Designing an antibody Fv against ribosomal protein uS8

A lysine stands out on a loop of the target, where the starting antibody meets its backbone with one chain and its charged tip with the other. The target is small ribosomal subunit protein uS8 from the Patescibacteria group. All structures and binding outcomes described here are computed predictions, not measurements.

Target sequence: MTDPISDMIIRIKNAAMAGNDVVSMPQSKIKVAIADKLKQRGVVSDIASRGKNVGKTLELTLARDEKGTYKFIDVRRVSKPGCRVYFSAHDIRPIMGGTGTLLISTPKGILFGHEARQEGVGGEPLFEIW

Starting Fv: VH: QVQLVESGGGLVKPGGSLRLSCVSSGFNLLTSGMSWVRQAPGGGLEWVANIPNFSDDGYYVDSVKGRFTSSRDNTKNSLFLQLNSLRAEDTGIYYCTRRYLTEENWGQGTLVTVSS VL: DVVLTQSPLSLPVILGQPASISCRSSQSLLNSDGVTLLNWFQQRPGQSPRRLIYKVSNRDSGVPERFSGSGSGTDFTLEISRVEAEDVGIYYCMQERGYSYTFGQGTKVEIK

The two are predicted to dock like this:
Amino acid sequence: MTDPISDMIIRIKNAAMAGNDVVSMPQSKIKVAIADKLKQRGVVSDIASRGKNVGKTLELTLARDEKGTYKFIDVRRVSKPGCRVYFSAHDIRPIMGGTGTLLISTPKGILFGHEARQEGVGGEPLFEIW
Amino acid sequence: QVQLVESGGGLVKPGGSLRLSCVSSGFNLLTSGMSWVRQAPGGGLEWVANIPNFSDDGYYVDSVKGRFTSSRDNTKNSLFLQLNSLRAEDTGIYYCTRRYLTEENWGQGTLVTVSS
Amino acid sequence: DVVLTQSPLSLPVILGQPASISCRSSQSLLNSDGVTLLNWFQQRPGQSPRRLIYKVSNRDSGVPERFSGSGSGTDFTLEISRVEAEDVGIYYCMQERGYSYTFGQGTKVEIK
Repeated sequence: MTDPISDMIIRIKNAAMAGNDVVSMPQSKIKVAIADKLKQRGVVSDIASRGKNVGKTLELTLARDEKGTYKFIDVRRVSKPGCRVYFSAHDIRPIMGGTGTLLISTPKGILFGHEARQEGVGGEPLFEIW
Repeated sequence: QVQLVESGGGLVKPGGSLRLSCVSSGFNLLTSGMSWVRQAPGGGLEWVANIPNFSDDGYYVDSVKGRFTSSRDNTKNSLFLQLNSLRAEDTGIYYCTRRYLTEENWGQGTLVTVSS
Repeated sequence: DVVLTQSPLSLPVILGQPASISCRSSQSLLNSDGVTLLNWFQQRPGQSPRRLIYKVSNRDSGVPERFSGSGSGTDFTLEISRVEAEDVGIYYCMQERGYSYTFGQGTKVEIK
């Protein structure tokens, strides 16, 4: 696996396109950390770990609104292995008129774009979701 | 509650090596900004290393580049600092620090003494 | 590189009176987004440093209101409106620039 973040966001996109609320993937600490951020943002409603301690499966339940619509439209990877990108706090712009969000790795942790901008810190933009 | 506990300090001769550990709990190590700060005898503070969330490549103060390497081990909830080619000026208390958004936490420190 | 210079380096204080510590930067600390990442730390005897103030003037949680920070550009001040016995220790300013940080030399505060 050369880009576990891309693997995770592709699985989430494909599940939503297929109407599957539960997304399964091999568990890793990186994926759990991102899942926690997605739950904080309201994209994911539940996070579960299944199986034995070795080779656990991570299951995410995608959140829906009152009309049954998923809480996001699309996800785009930004900085990748082989094409790394750095954003200053100034480079962080509203996504889709402010309805989307950026996840960015900074000296103050993995933050949402608006948090990083408010704190005046830049970093490596991971992905955008809207 | 956030906890950071450093260990691995000790007395070492110039040119020697030590490996410092910082065991963490009460937060997600992968999502937090992690760093090392040292305090010289007499009180001066110096930021030594900053470790990005998803990389083993760190940022280091010029005086330690090429000699110190920091890393994360998420399976052990631990941060490490490998101290090589130690010099007398490396003597001090080494702190592990955590930052997340506006939060900041420090461990108790571990003493490194470099002396013949 | 940014150099932070604190004055005074030693500050004898009288209980109940105000005290003030200056921090000067060799370069402006105002970033392109209008944010200044200048912090103040307190280290009581035998303890690890504790952040008091971040982004010039924001008090950390649990920091008494008698501590305040101010300043802009290259000149910054930490004020203690009424010094208490527990305020003895060493105070440091610190600046952040990306993944690289700089501390001032420290100011030792002690009761006269």

Numbering is sequential along each chain. Antibody residues are marked heavy-chain or light-chain, and unmarked residues belong to the target.

The lysine is K108, which forms a backbone hydrogen bond with heavy-chain L101 and a salt bridge with light-chain E96. Nearby P107, I110 and L111 offer nonpolar surface. The heavy chain also reaches the helix carrying K29, A33 and K37, while the light chain meets H90, E119 and G120. The starting Fv is the current lead until a variant displaces it.

1. Light-chain N31K and E96K together underperform the starting design by a wide margin in silico. Light-chain N31, in CDR-L1, hydrogen-bonds to the backbone of G120, and light-chain E96, in CDR-L3, pairs with K108. The variant cannot be placed reliably on the target, so its contacts are unknown. Repulsion between light-chain K96 and K108 is a plausible cause, though either replacement could contribute.

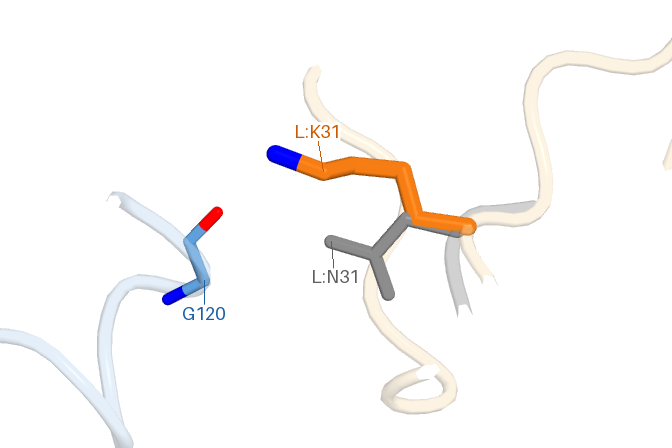
Light-chain N31K is laid onto the earlier pose beside G120, with the old side chain gray, the new one orange and the target blue. The close-ups each come from a single predicted structure, whose polar contacts are dashed; the text follows the consensus of the predictions, so the two can differ.

2. Heavy-chain R99I and T102H, both in CDR-H3, are strongly disfavored by the calculation. The arginine only grazes P107, K108 and G109, and the threonine only grazes E119. Such faint contacts do not explain why the variant lacks a dependable pose. An altered loop shape is one possibility.

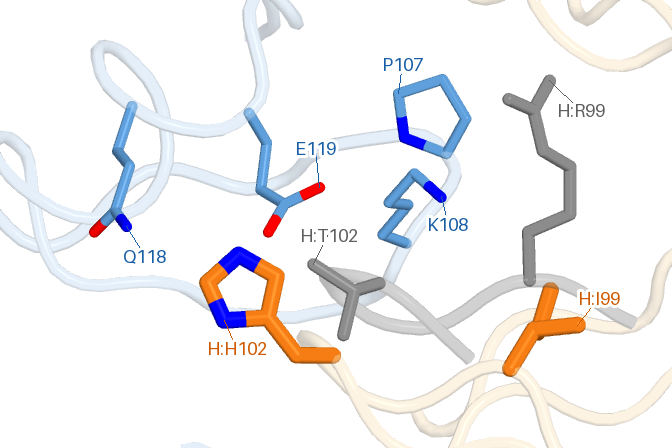
Heavy-chain R99I and T102H are shown with P107, K108, Q118 and E119.

3. With heavy-chain L101I and T102S, the Fv underperforms badly in silico. Besides its backbone bond to K108, the original CDR-H3 leucine lies against L111, E115 and E119. No trustworthy complex emerges for the variant. Isoleucine branches closer to the backbone and may fit this spot poorly, but its effect cannot be separated from that of the serine.

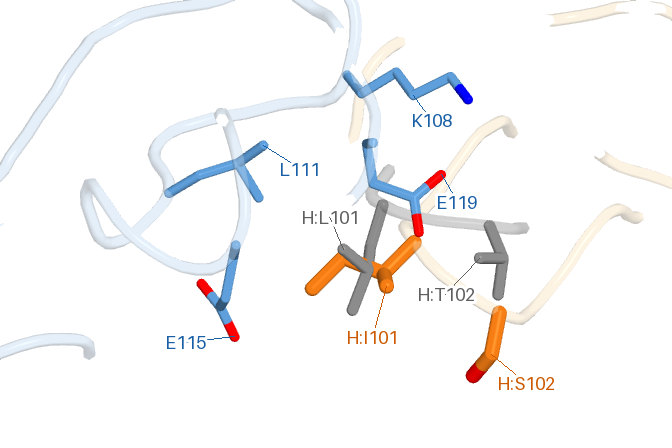
Heavy-chain L101I and T102S appear with K108, L111, E115 and E119.

4. Heavy-chain P52V with light-chain V35I outperforms the starting design in silico and becomes the current lead. Neither proline nor valine makes a lasting target contact from this CDR-H2 position, and the CDR-L1 isoleucine rests on G120 as valine does. The differences lie elsewhere: heavy-chain F54 gains packing against A33 and I34, light-chain D33 gains a salt bridge with R117, and heavy-chain N74 loses its backbone hydrogen bond to K29. Removing the proline may let CDR-H2 settle differently.

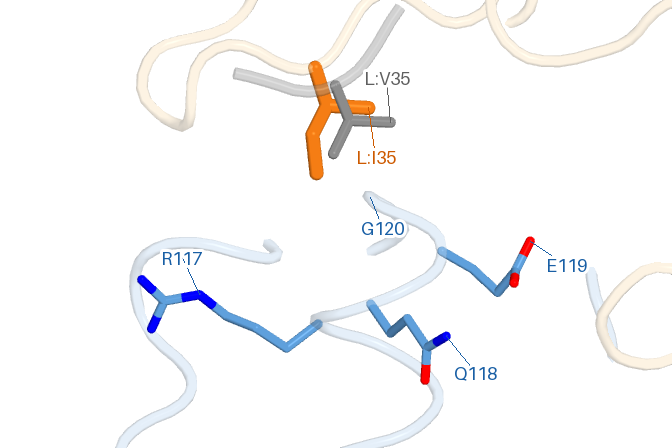
Light-chain V35I is shown beside R117, Q118, E119 and G120.

5. Heavy-chain G33E plus light-chain Y99S is heavily disfavored by the calculation. In the current lead, the CDR-H1 glycine skims P107, K108 and G109, while the CDR-L3 tyrosine covers T106 and P107. The variant's placement is too uncertain to interpret. Glutamate may crowd the target loop, and serine offers far less packing surface than an aromatic ring.

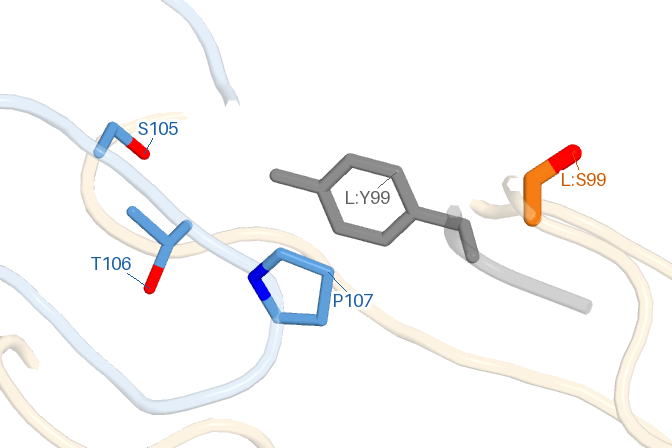
Light-chain Y99S is overlaid on the earlier pose near S105, T106 and P107.

6. The variant with heavy-chain L30G and light-chain Y99F underperforms the current lead in silico. The CDR-H1 leucine contacts K29 and I30, whereas glycine merely brushes I30 and I110. Phenylalanine keeps the tyrosine's contact with P107 but not with T106. Heavy-chain T31 also loses packing against I110, and heavy-chain F54 trades A33 and I34 for S105. Thinner packing overall is a reasonable explanation.

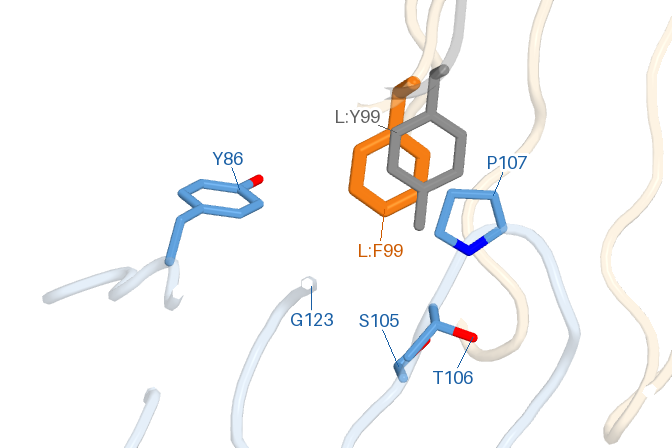
Light-chain Y99F is drawn with Y86, S105, T106, P107 and G123.

7. Heavy-chain T31I and R99Q are favored by the calculation, and both are carried forward. In CDR-H1, isoleucine preserves the threonine's backbone hydrogen bond and packing with I110, although the A33 contact drops away. Glutamine, like arginine, sits at the fringe of P107, K108 and G109. The contacts do not explain the gain, which might reflect a more hydrophobic neighbor for I110 or less positive charge near K108.

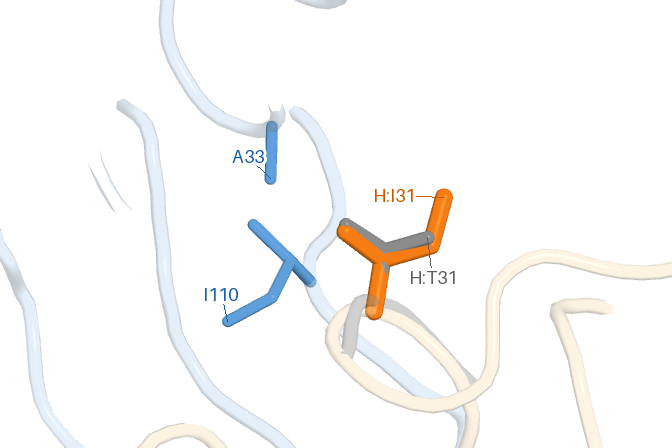
Heavy-chain T31I is shown with A33 and I110.

8. Heavy-chain I31W combined with light-chain N31D greatly underperforms the new lead in silico. Tryptophan keeps the backbone bond to I110 but shifts its packing from that residue to A33, D36 and K37, adding a hydrogen bond to the backbone of A33. The aspartate, like the asparagine, hardly reaches G120, and light-chain D33 loses its bond to the backbone of H90. The bulky ring or the added charge may unsettle the fit. New contacts alone do not guarantee a better prediction.

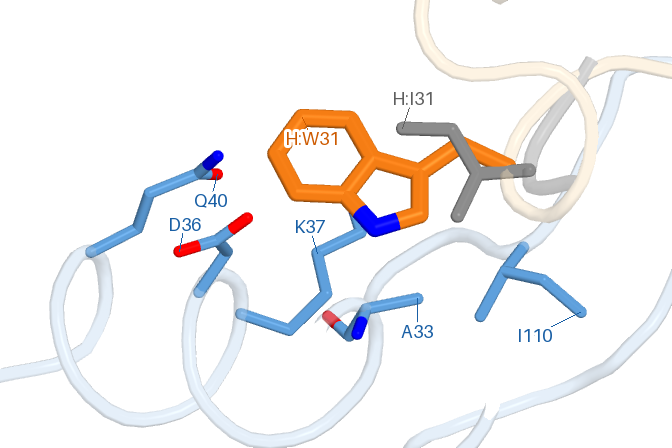
Heavy-chain I31W appears among A33, D36, K37, Q40 and I110.

9. With heavy-chain F54P and S55D in CDR-H2, the variant outperforms the current lead in silico and takes its place. Phenylalanine touches I30, A33, I34, I110 and L126, of which proline retains only I30. Neither serine nor aspartate has a persistent partner. Heavy-chain L30, I31 and V52 gain packing against V32, K37 and P107, respectively, while heavy-chain I31 stops packing against I110 and heavy-chain N53 gives up a hydrogen bond to S105 and contact with G109. The loops appear to reseat, perhaps because proline restricts the backbone.

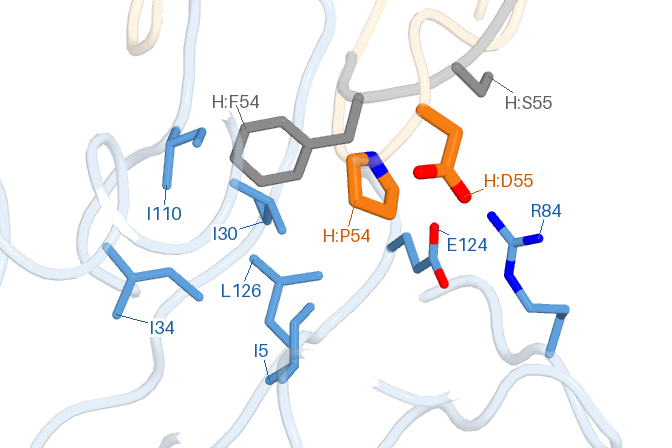
Heavy-chain F54P and S55D are shown with target residues including I30, I34, R84, I110 and L126.

10. Heavy-chain Y100V and light-chain Y101R are sharply disfavored by the calculation. The CDR-H3 tyrosine hydrogen-bonds to K37 and lies against G109 and L111, whereas valine makes only glancing contact with K108 and E119. In CDR-L3, arginine replaces a tyrosine at the edge of P107 and brings positive charge near K108. Despite new backbone bonds elsewhere, the salt bridges from heavy-chain D56 to K29 and heavy-chain D57 to R84 disappear. Both the missing ring and the new charge could matter.

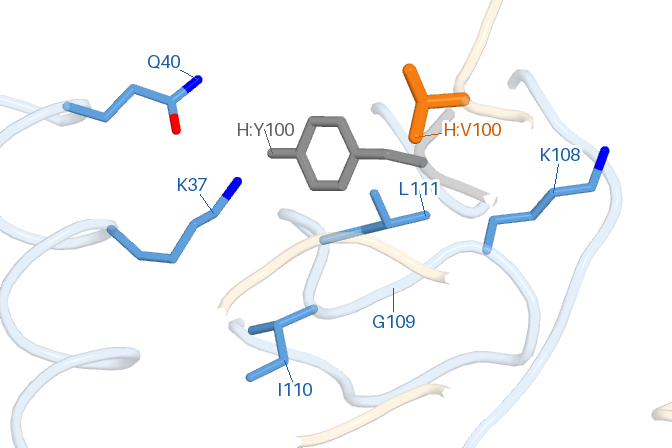
Heavy-chain Y100V is drawn with K37, Q40 and the stretch from K108 to L111.

11. Heavy-chain Q99D with Y100W underperforms severely in silico. Aspartate turns the glutamine's packing against K108 into a salt bridge, and tryptophan keeps the L111 contact but not those with K37 and G109. Heavy-chain L101 loses its backbone bond to K108, and heavy-chain D57 parts from R84. The new charge pair apparently cannot make up for a disturbed CDR-H3.

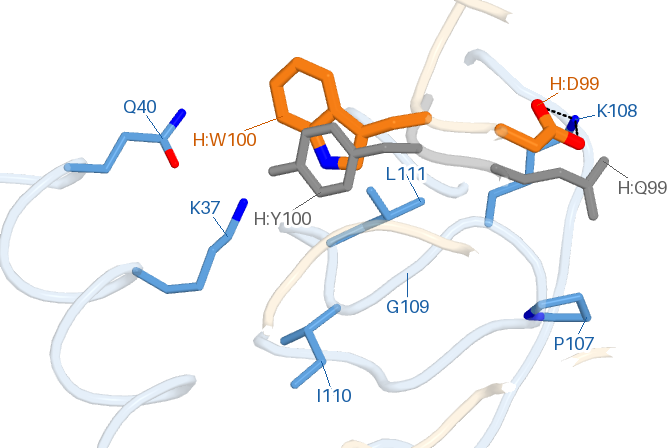
Heavy-chain Q99D and Y100W appear with K37, Q40 and the stretch from P107 to L111.

12. Heavy-chain L30D and light-chain E96Q are disfavored by the calculation. Leucine spans K29, V32 and A33, but aspartate reaches only A33. Glutamine resembles glutamate in size but lacks its charge, and the K108 salt bridge fades to a faint contact. The salt bridges of heavy-chain D56 and D57 also go. Each replacement removes an interaction, so the decline cannot be assigned to one.

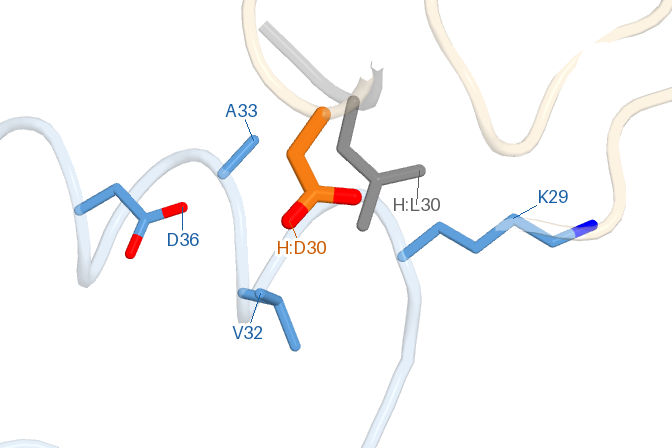
Heavy-chain L30D is shown beside K29, V32, A33 and D36.

13. Heavy-chain Q99R, paired with light-chain I35Y, underperforms the current lead in silico. The restored arginine hydrogen-bonds to the backbone of P107 in place of the glutamine's packing against K108. Tyrosine rests on G120 just as isoleucine does. CDR-H3 gains contacts with E119, while heavy-chain D57 loses R84 and light-chain S32 loses H90. The larger side chains may shift the Fv away from these partners.

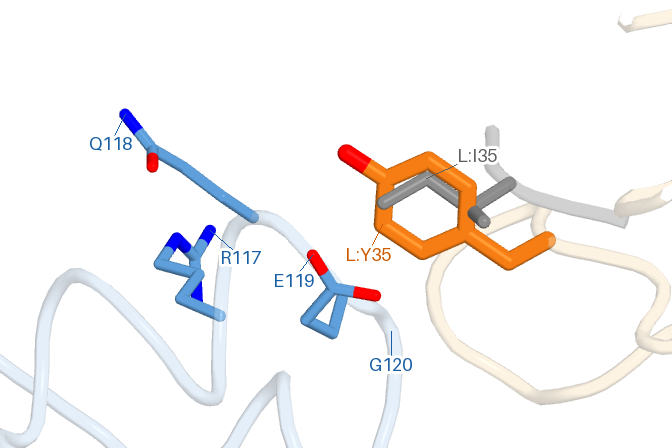
Light-chain I35Y is drawn with R117, Q118, E119 and G120.

14. Heavy-chain G33L and N53M are disfavored by a large margin in the calculation. Leucine presses against K108, which glycine only skims. In CDR-H2, methionine touches S105 but lacks the asparagine's backbone bond to it and its packing against I110. New hydrogen bonds form elsewhere, yet heavy-chain I31 loses its backbone bond to I110 and heavy-chain D57 its salt bridge. As in variant 5, a side chain in place of this glycine may prevent close approach, though neither variant isolates that effect.

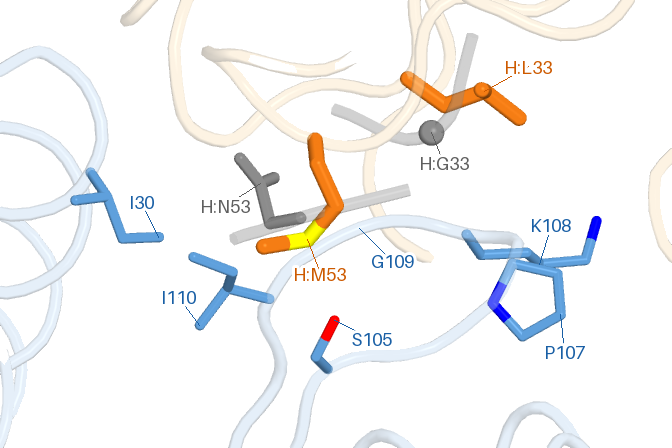
Heavy-chain G33L and N53M appear with I30, S105 and the stretch from P107 to I110.

The best design overall is variant 9, which far outperforms the starting Fv in silico and has a confidently predicted interface. It carries heavy-chain T31I, P52V, F54P, S55D and R99Q, together with light-chain V35I.

Final Fv: VH: QVQLVESGGGLVKPGGSLRLSCVSSGFNLLISGMSWVRQAPGGGLEWVANIVNPDDDGYYVDSVKGRFTSSRDNTKNSLFLQLNSLRAEDTGIYYCTRQYLTEENWGQGTLVTVSS VL: DVVLTQSPLSLPVILGQPASISCRSSQSLLNSDGITLLNWFQQRPGQSPRRLIYKVSNRDSGVPERFSGSGSGTDFTLEISRVEAEDVGIYYCMQERGYSYTFGQGTKVEIK

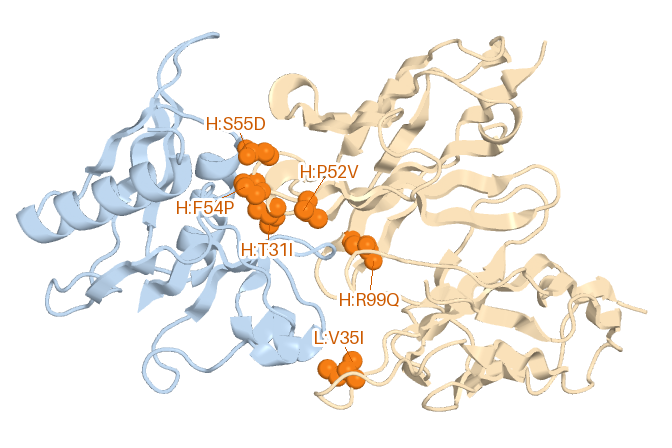
The final complex shows the target in pale blue and the Fv in pale orange, with side chains that differ from the start as orange spheres.

What this target wants must be inferred from paired replacements. The predictions favor a close fit along P107 to L111, held by backbone hydrogen bonds from heavy-chain I31 to I110 and heavy-chain L101 to K108. Both positions suit medium-sized aliphatic side chains. Around K108, the preferred arrangement is acidic light-chain E96, neutral heavy-chain Q99 and tiny heavy-chain G33. Tyrosines flank this core, with heavy-chain Y100 reaching K37 and L111, and light-chain Y99 covering Y86 and P107.

Farther out, the predictions favor hydrophobic heavy-chain L30 against the helix, compact heavy-chain V52 and P54 on either side of heavy-chain N53, and aliphatic light-chain I35 at G120. Complementary charges complete the modelled interface: heavy-chain D56 and D57 meet K29 and R84, while light-chain D33 and K55 meet R117 and E119. The calculation disfavors variants that add positive charge near K108, put bulk at heavy-chain positions 31 or 33, or replace either flanking tyrosine or the CDR-H3 leucine, even when new contacts appear in exchange.